Side-chain replacements in a nanobody modelled against a thioesterase

The target was a thioesterase from Mycobacteriaceae, with the sequence: MVSGIDLAAMLHDAANDLVAELFGAADLNSLAKLVIRPVLRGISAVFDAPLTPGTPVIVGATLESLSRRSFELRTGAWMAQTRELVAHGGAAFVVVDAKSRKAVAVPENVTDALRRLRPALSASAKTSDNQ

The starting nanobody, numbered sequentially rather than by an antibody scheme, was: EVQLVESGGGLVEAGGSLRLSCVASGLISSIDSMAWFRQVPGQEREFVSHIFVAFDDTYYADSVKGRFTISRDNAKNAMYLQMNELKPDDTAVYYCAAGSGWSRFLTKPESYGFWGQGTQVTVSS

A model of the two together, with the target as the first chain:
Amino acid sequence: MVSGIDLAAMLHDAANDLVAELFGAADLNSLAKLVIRPVLRGISAVFDAPLTPGTPVIVGATLESLSRRSFELRTGAWMAQTRELVAHGGAAFVVVDAKSRKAVAVPENVTDALRRLRPALSASAKTSDNQ
Amino acid sequence: EVQLVESGGGLVEAGGSLRLSCVASGLISSIDSMAWFRQVPGQEREFVSHIFVAFDDTYYADSVKGRFTISRDNAKNAMYLQMNELKPDDTAVYYCAAGSGWSRFLTKPESYGFWGQGTQVTVSS
């Protein structure tokens, strides 16, 4: 039986990989050295089904919400063969300036990348256009 | 409110190809998954294929694996199903489906809250 801690770690790894990509960092160590960087404010995990060790899973992350100085990611894990959800969760981040230690706006290149990650959200914002 | 419109269905000879399109419009900010289902009159909707909106992971029913390819074009809010080597058994109404949030079973119709009206695909022998 895969433990809840192991499942939570898989979910959080997916969030961390996405955050590193969004900020242009190669890994968590590089991410931690950025002047403008995300700071984890909270995580969650819900265990939806038991998982037998060795069962292949698909783990992914996407944008849950975006604010001026913060964003939340939604994470999930599914059995690769059946597409049954085994766990889901979230990770909340605040963007800070490491020198001033103050929350700052999410960089525009990051918000652009987040919108490209979840185009349905970006398209919904554009439905007010004359098209 | 999300609207899904399918197109690209028609009559084709066995062994032929068709490409189905599904265009999403409205308040589509919460869509996480898109899928194709098909239905023969008098039968339950059958899962065909699934794609995640946020990352490149696709999944196929065994009956279509290797012949069908699902894809998306996020700039056009569109999803496609390329259907090759069509068989008479592929004859059905094909439905585009979309779901918000991450559903327990991605292959089941009840996991999807938004549906198109369907496009008929008929494969003659």
């Amino acid at each position: 039986m895969v433990s809840g801690i192991d499942l939570a770690a898989m979910l959080h790894d997916a969030a961390n990989d996405l955050v590193a990509e969004l900020f242009g960092a190669a890994d968590l160590n590089s991410l931690a050295k950025l002047v403008i960087r995300p700071v984890l404010r909270g995580i969650s995990a819900v265990f939806d089904a038991p998982l037998t060790p060795g069962t292949p899973v698909i783990v992914g992350a996407t944008l849950e919400s975006l604010s001026r100085r913060s964003f939340e990611l939604r994470t999930g894990a599914w059995m690769a063969q059946t597409r049954e959800l085994v766990a889901h969760g979230g990770a909340a981040f605040v963007v800070v300036d490491a020198k001033s230690r103050k929350a700052v706006a999410v960089p525009e290149n990051v918000t652009d990348a987040l919108r490209r990650l979840r185009p349905a959200l970006s398209a919904s914002a554009k439905t007010s256009d004359n098209q | 409110e999300v609207q899904l419109v399918e197109s690209g269905g028609g009559l084709v000879e066995a062994g032929g190809s068709l490409r189905l399109s599904c265009v999403a419009s409205g308040l589509i900010s919460s869509i996480d998954s898109m899928a194709w289902f098909r239905q023969v009159p008098g039968q339950e909707r059958e899962f065909v294929s699934h794609i995640f909106v946020a990352f490149d992971d696709t999944y196929y029913a065994d009956s279509v694996k290797g012949r069908f390819t699902i894809s998306r074009d996020n700039a056009k809010n569109a999803m496609y199903l390329q259907m090759n080597e069509l068989k008479p058994d592929d004859t059905a109404v094909y439905y585009c489906a979309a779901g918000s949030g991450w559903s327990r079973f991605l292959t089941k119709p009840e996991s999807y809250g938004f549906w198109g009206q369907g496009t008929q695909v008929t494969v003659s022998s």

All structures and binding outcomes described here are computed predictions, with no experimental measurements behind them.

The first design had valine in place of Ser29, tyrosine in place of Val53, threonine in place of Tyr59 and tryptophan in place of Gly101. Predicted binding was weaker than for the starting nanobody, which remained the incumbent. Binder positions 29 and 59 lost their hydrogen bonds to target Arg118 and Gln81, respectively. The new Trp101 lay against a patch already served by its neighbour Trp102, which lost contact with target Thr62 and Trp78. The two tryptophans may have competed for one surface, although any of the four replacements could have contributed.

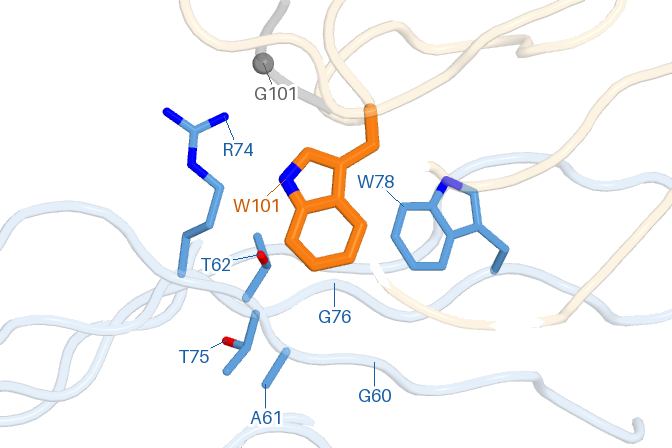
Tryptophan (orange) in place of Gly101 (gray), with the old binder laid onto the new pose and target residues including Thr62, Arg74 and Trp78 in blue. Dashes in these pictures mark polar contacts in a single prediction; the discussion ignores those that don't recur across predictions.

Glycine in place of Phe55, together with histidine in place of Tyr59, was expected to reduce affinity greatly, and neither was kept. In the incumbent, these CDR2 rings rested on target Gly60 and on target Gln81 and Arg83, respectively, and the tyrosine also hydrogen-bonded to the Gln81 backbone. The new design could not be placed reliably on the target. Removing one ring and shortening the other plausibly left the loop with too little support.

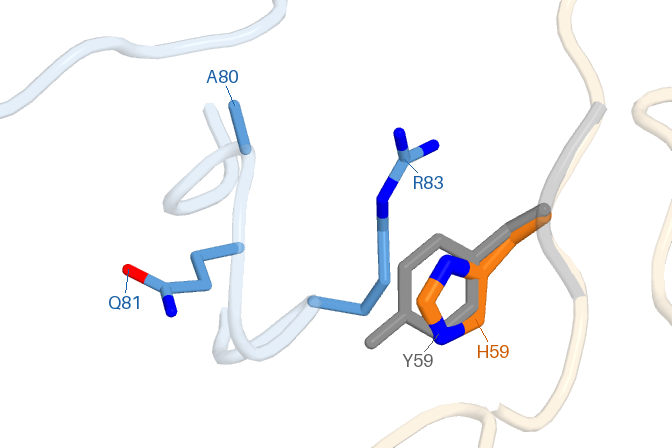
Histidine in place of Tyr59, laid onto the earlier design's pose beside target Ala80, Gln81 and Arg83.

With tyrosine in place of Ser29 and glycine in place of Ser111, the nanobody was predicted to bind more tightly and became the incumbent. The contacts did not readily explain this. Tyr29 only grazed target Leu121 and lacked the serine's backbone hydrogen bond to target Arg118, while position 111 had no lasting contact in either form. Elsewhere, binder Trp102 reached target Leu85, and binder Tyr59 stopped packing against target Gln81.

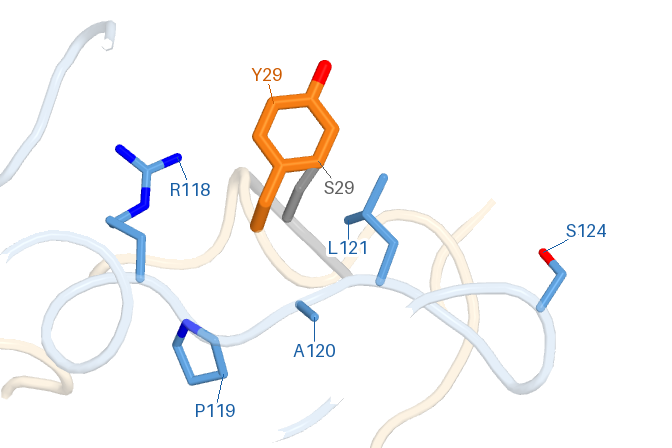
Tyrosine in place of Ser29, near target Arg118, Pro119, Ala120 and Leu121.

Threonine in place of Gly99 gave a predicted gain and was carried forward. Neither residue made a persistent contact with the target, and the contact between binder Trp102 and target Leu85 disappeared. Because threonine allows fewer backbone conformations than glycine, it may have steadied the base of CDR3 and helped indirectly.

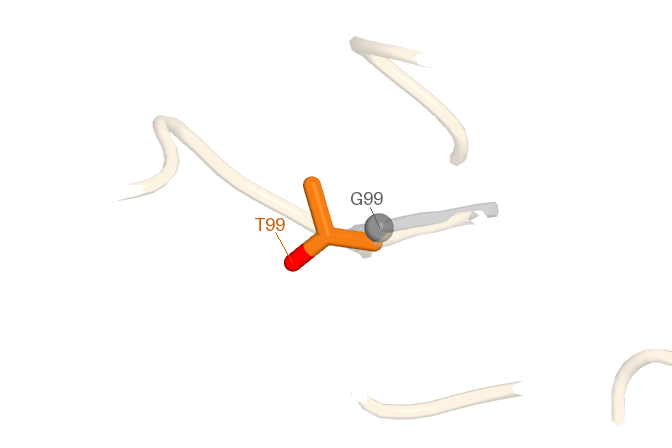
Threonine in place of Gly99, with no target residue close enough to be drawn.

The next design combined isoleucine in place of Leu27, threonine in place of Val53 and valine in place of Thr107. Predicted binding was stronger, and all three passed into the incumbent. Ile27 came within light contact of target Leu121 and Ala123. Thr53 settled against target Arg118 and Pro119, whereas valine had only brushed target Leu117. Val107 lay against target Arg83 as threonine had, with a methyl group for a hydroxyl, which might better suit the hydrocarbon part of that arginine. Binder His50 also gained packing and a hydrogen bond with the same arginine. The individual contributions were not separated here.

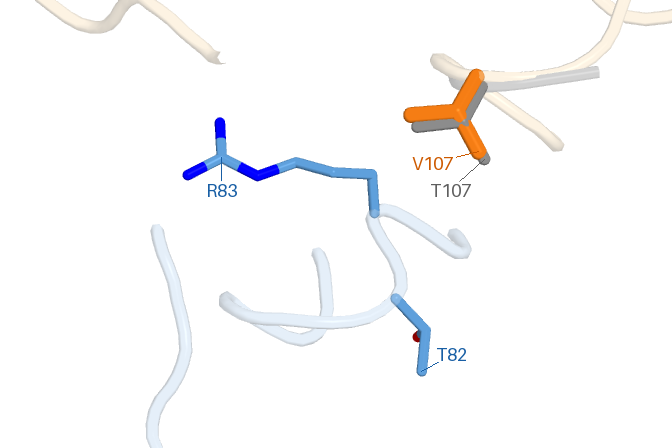
Valine in place of Thr107, beside target Thr82 and Arg83.

Tryptophan in place of Ile27, phenylalanine in place of Ile28 and histidine in place of Ala54 together produced a large predicted loss and were discarded. Neither new CDR1 ring engaged the target, whereas the isoleucines had reached its loop from Leu121 to Ala123. His54 still met target Thr62 but lost the packing and backbone hydrogen bond that alanine had made with target Leu117. Binder His50 and Asn74 also lost hydrogen bonds, suggesting that the added bulk disturbed the wider fit.

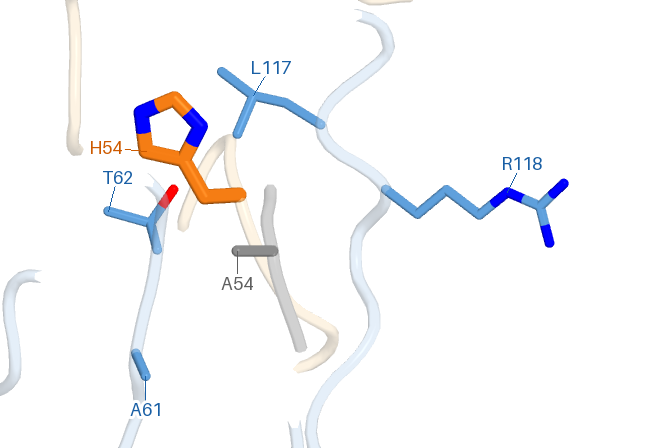
Histidine in place of Ala54, among target Ala61, Thr62, Leu117 and Arg118.

Valine in place of Thr53, a return to the starting residue, left predicted binding about the same, and the incumbent was retained. Close contact with target Arg118 and Pro119 gave way to glancing contact with Leu117 and Pro119, and binder His50 let go of target Arg83. Those interactions therefore seemed dispensable, and the earlier three-residue gain more likely came from position 27, position 107 or both.

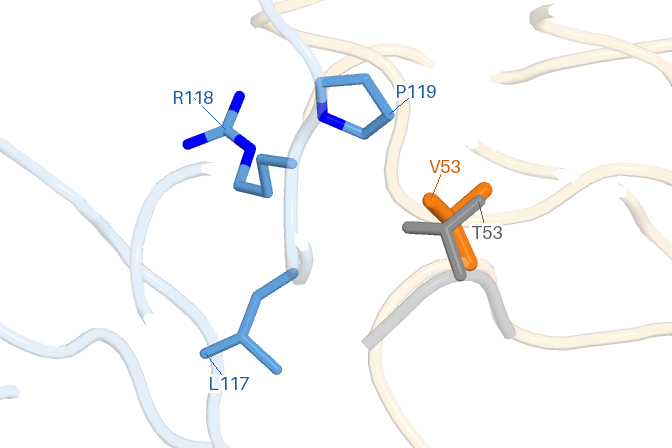
Valine in place of Thr53, near target Leu117, Arg118 and Pro119.

Valine in place of Thr53 was then combined with leucine in place of Ile27, arginine in place of Ile28 and serine in place of Tyr29. This set was expected to enhance affinity, and the design became the incumbent. Where tyrosine had only skimmed the target, Ser29 packed against target Leu121 and formed a hydrogen bond with it, backbone to backbone. Binder Gly26 made a similar bond with target Ser122, binder Leu27 rested on target Ala123, and binder Asp32 gained packing against target Arg118.

Arg28 lacked the isoleucine's contacts with target Leu121 and Ser122, yet it was the only one of the four that did not restore a starting residue. A polar side chain here may have freed CDR1 to align its backbone with the target loop, but this replacement was never tested alone.

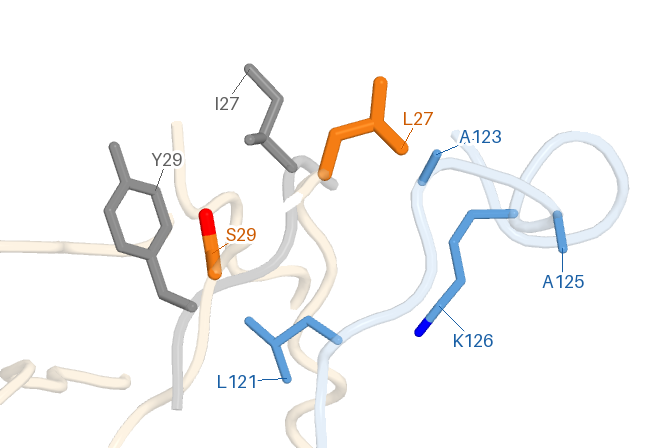
Serine in place of Tyr29 and leucine in place of Ile27, with target Leu121, Ala123, Ala125 and Lys126.

With isoleucine in place of Ala54 as its only change, the nanobody was predicted to bind much more weakly, so alanine stayed. Like histidine before it, isoleucine kept contact with target Thr62 but lost target Leu117. The newly gained interactions of binder Gly26, Leu27 and Asp32 also vanished. The space beside these two target residues apparently accommodated a methyl group, while a larger side chain shifted the binder enough to loosen CDR1.

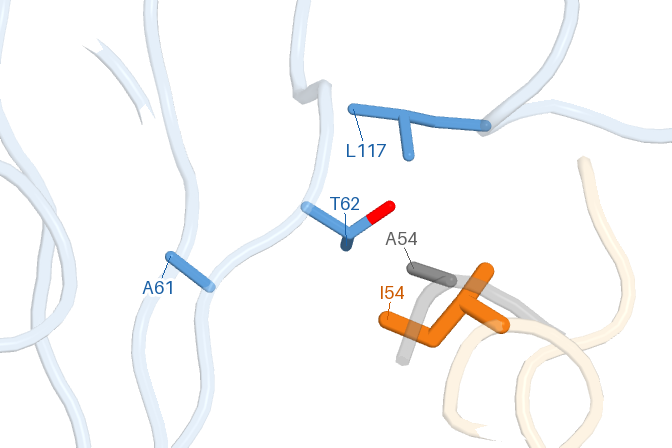
Isoleucine in place of Ala54, beside target Ala61, Thr62 and Leu117.

Another design carried glutamate in place of Leu27, phenylalanine in place of Ser29, aspartate in place of Ser30 and glycine in place of Ala54. The combination was expected to hurt binding and was not adopted. Glu27 made only marginal contact with target Ala123, and Phe29 lay on target Leu121 without the backbone hydrogen bond. Despite its complementary charge, Asp30 scarcely reached target Arg118, to which serine had hydrogen-bonded. Gly54 gave up alanine's close fit against target Thr62 and Leu117, so this position could perhaps be underfilled as well as overfilled.

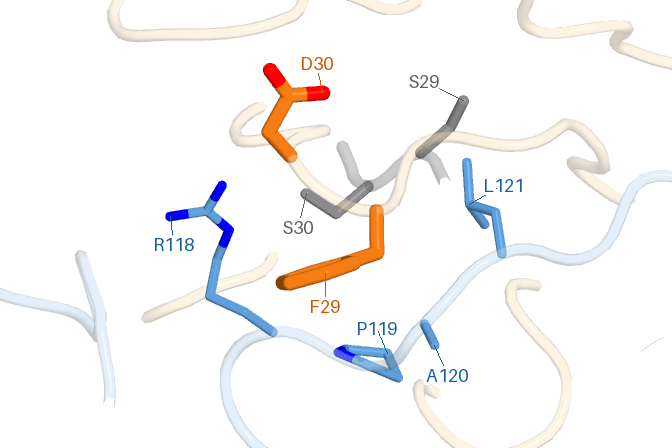
Phenylalanine in place of Ser29 and aspartate in place of Ser30, along target Arg118 to Leu121.

For leucine in place of Tyr59, leucine in place of Phe105 and tryptophan in place of Leu106, predicted binding was far weaker, and the incumbent stood. No dependable model of the complex emerged. The original residues had covered target Trp78, Arg83 and Glu84, with hydrogen bonds to the backbone of target Gln81 and Arg83. Leucine lacks the tyrosine hydroxyl, and tryptophan may have been too large for position 106, but the loss could not be assigned to one replacement.

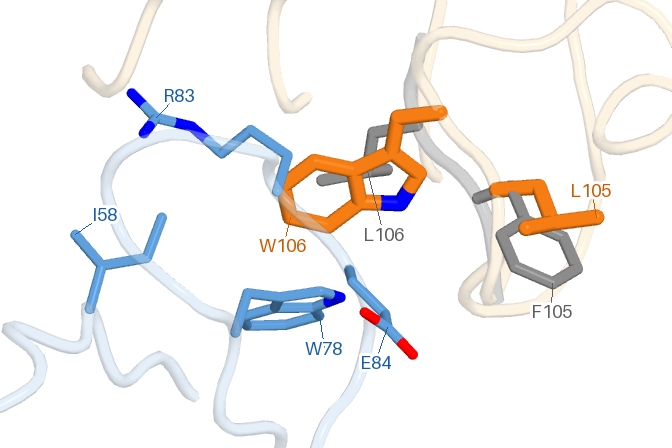
Tryptophan in place of Leu106 and leucine in place of Phe105, with target Ile58, Trp78, Arg83 and Glu84.

Phenylalanine in place of Ser103 was expected to reduce affinity sharply and was rejected. The serine had hydrogen-bonded through its backbone to target Trp78, whereas the position of the new design on the target was uncertain. Since phenylalanine offers the same backbone groups, the likelier problem was a ring that crowded the interface or reshaped CDR3.

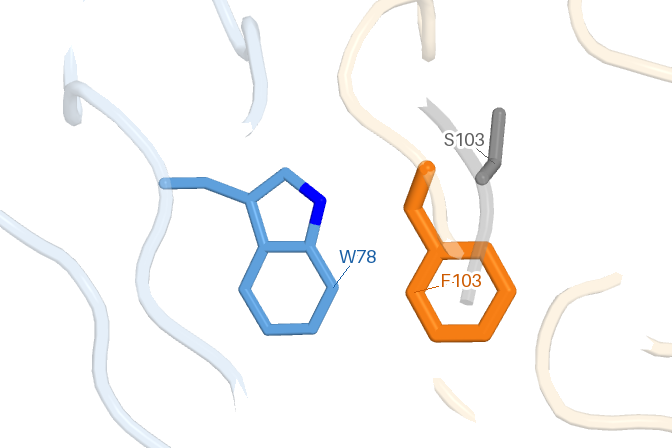
Phenylalanine in place of Ser103, laid onto the earlier design's pose beside target Trp78.

Isoleucine in place of Gly26, tryptophan in place of Ser100, aspartate in place of Gly101 and tyrosine in place of Arg104 came next. The predicted loss was large, and none was retained. In the incumbent, Gly26 and Arg104 had paired with the backbone of target Ser122 and Leu85, respectively. Binder Ser100 had hydrogen-bonded to target Arg118, and binder Gly101 had lightly touched target Arg74 and Arg118. Bulkier residues may have disrupted these close approaches, though the new complex was too uncertain to show how.

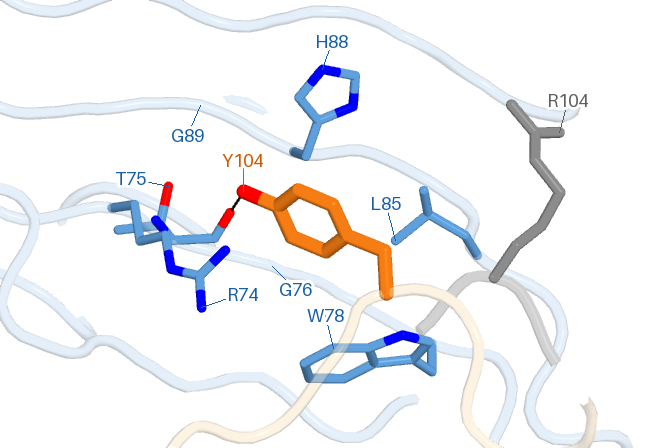
Tyrosine in place of Arg104, with target residues including Trp78, Leu85 and His88.

A design with tryptophan in place of both Asp57 and Thr58, and tyrosine in place of Trp102, was predicted to bind far more weakly and was set aside. It yielded no trustworthy binding geometry. Asp57 had formed a salt bridge with target Arg83, which Thr58 had only grazed. Trp102 had spread across target Ala61, Thr62, Arg74, Thr75, Gly76 and Trp78 and hydrogen-bonded to the Thr75 backbone. Losing the charge pair and shrinking the ring on these strands were both plausible causes.

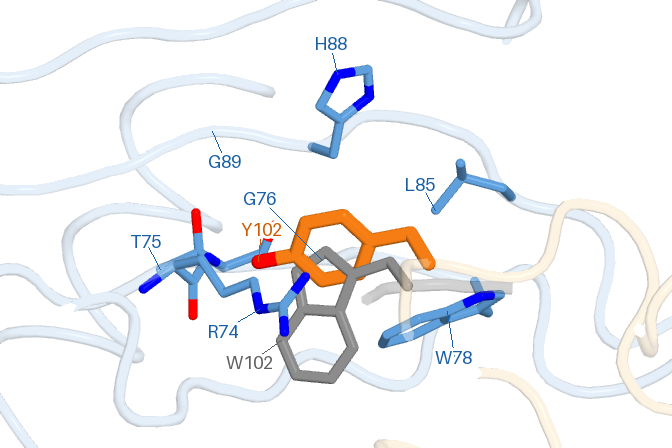
Tyrosine in place of Trp102, with target residues including Arg74, Thr75, Gly76 and Trp78.

Tyrosine in place of Leu106 weakened predicted binding, and leucine was kept. The ring still lay against target Trp78 and Arg83, but the backbone hydrogen bond to Arg83 was gone. Nearby, binder Ser103 lost its bond to target Trp78, and binder Trp102 and Val107 lost contact with target Ala61 and Arg83, respectively. New contacts from binder Phe52, Thr58 and Tyr59 did not compensate, suggesting that the seating of CDR3 mattered more.

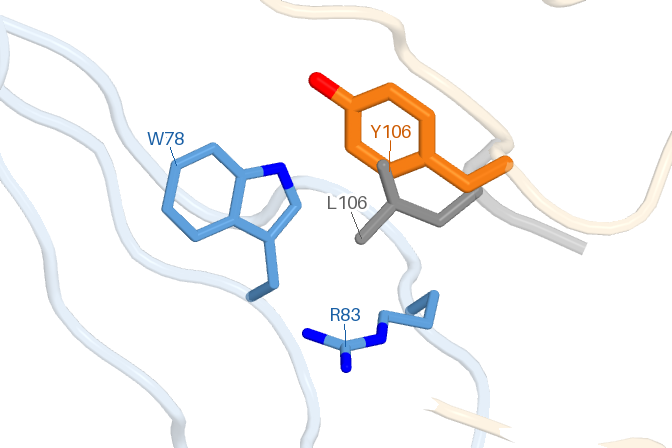
Tyrosine in place of Leu106, beside target Trp78 and Arg83.

The best design overall was thus the eighth, predicted to bind far more tightly than the starting nanobody. Its net changes were arginine in place of Ile28, threonine in place of Gly99, valine in place of Thr107 and glycine in place of Ser111. Its interface was modelled with confidence, and its sequence was: EVQLVESGGGLVEAGGSLRLSCVASGLRSSIDSMAWFRQVPGQEREFVSHIFVAFDDTYYADSVKGRFTISRDNAKNAMYLQMNELKPDDTAVYYCAATSGWSRFLVKPEGYGFWGQGTQVTVSS

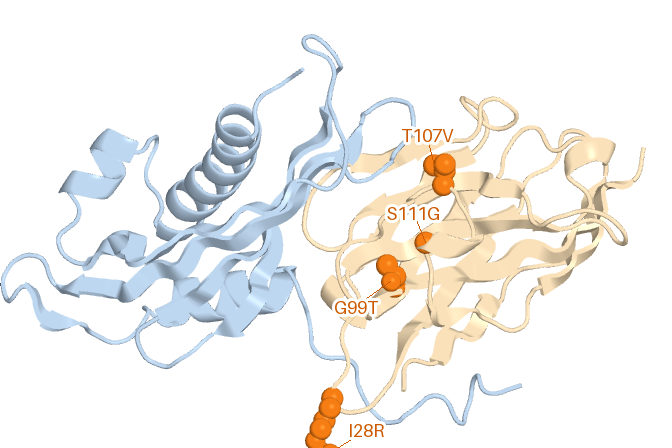
The final complex, with the target in pale blue, the binder in pale orange and the side chains that differ from the start as orange spheres.

Taken together, the predictions favored a binder that covered the target's strands with aromatic side chains, chiefly Trp102, supported by Phe52 and Phe55. They favored acidic residues facing the target's arginines, with Asp32 at target Arg74 and Arg118 and Asp57 at target Arg83. Binder Tyr59, Phe105, Leu106 and Val107 supplied aromatic and moderately sized aliphatic groups around target Arg83 and Glu84. Small residues suited the close approaches: Ala54 beside target Thr62 and Leu117, Ser103 at target Trp78, and Gly26, Ser29, Ser30 and Ser100 hydrogen-bonding along the target loop from Arg118 to Ser122. The predictions disfavored extra bulk at binder positions 54, 103 and 106, and the lasting gains came with changes at or beyond the edge of the interface that left its core residues intact.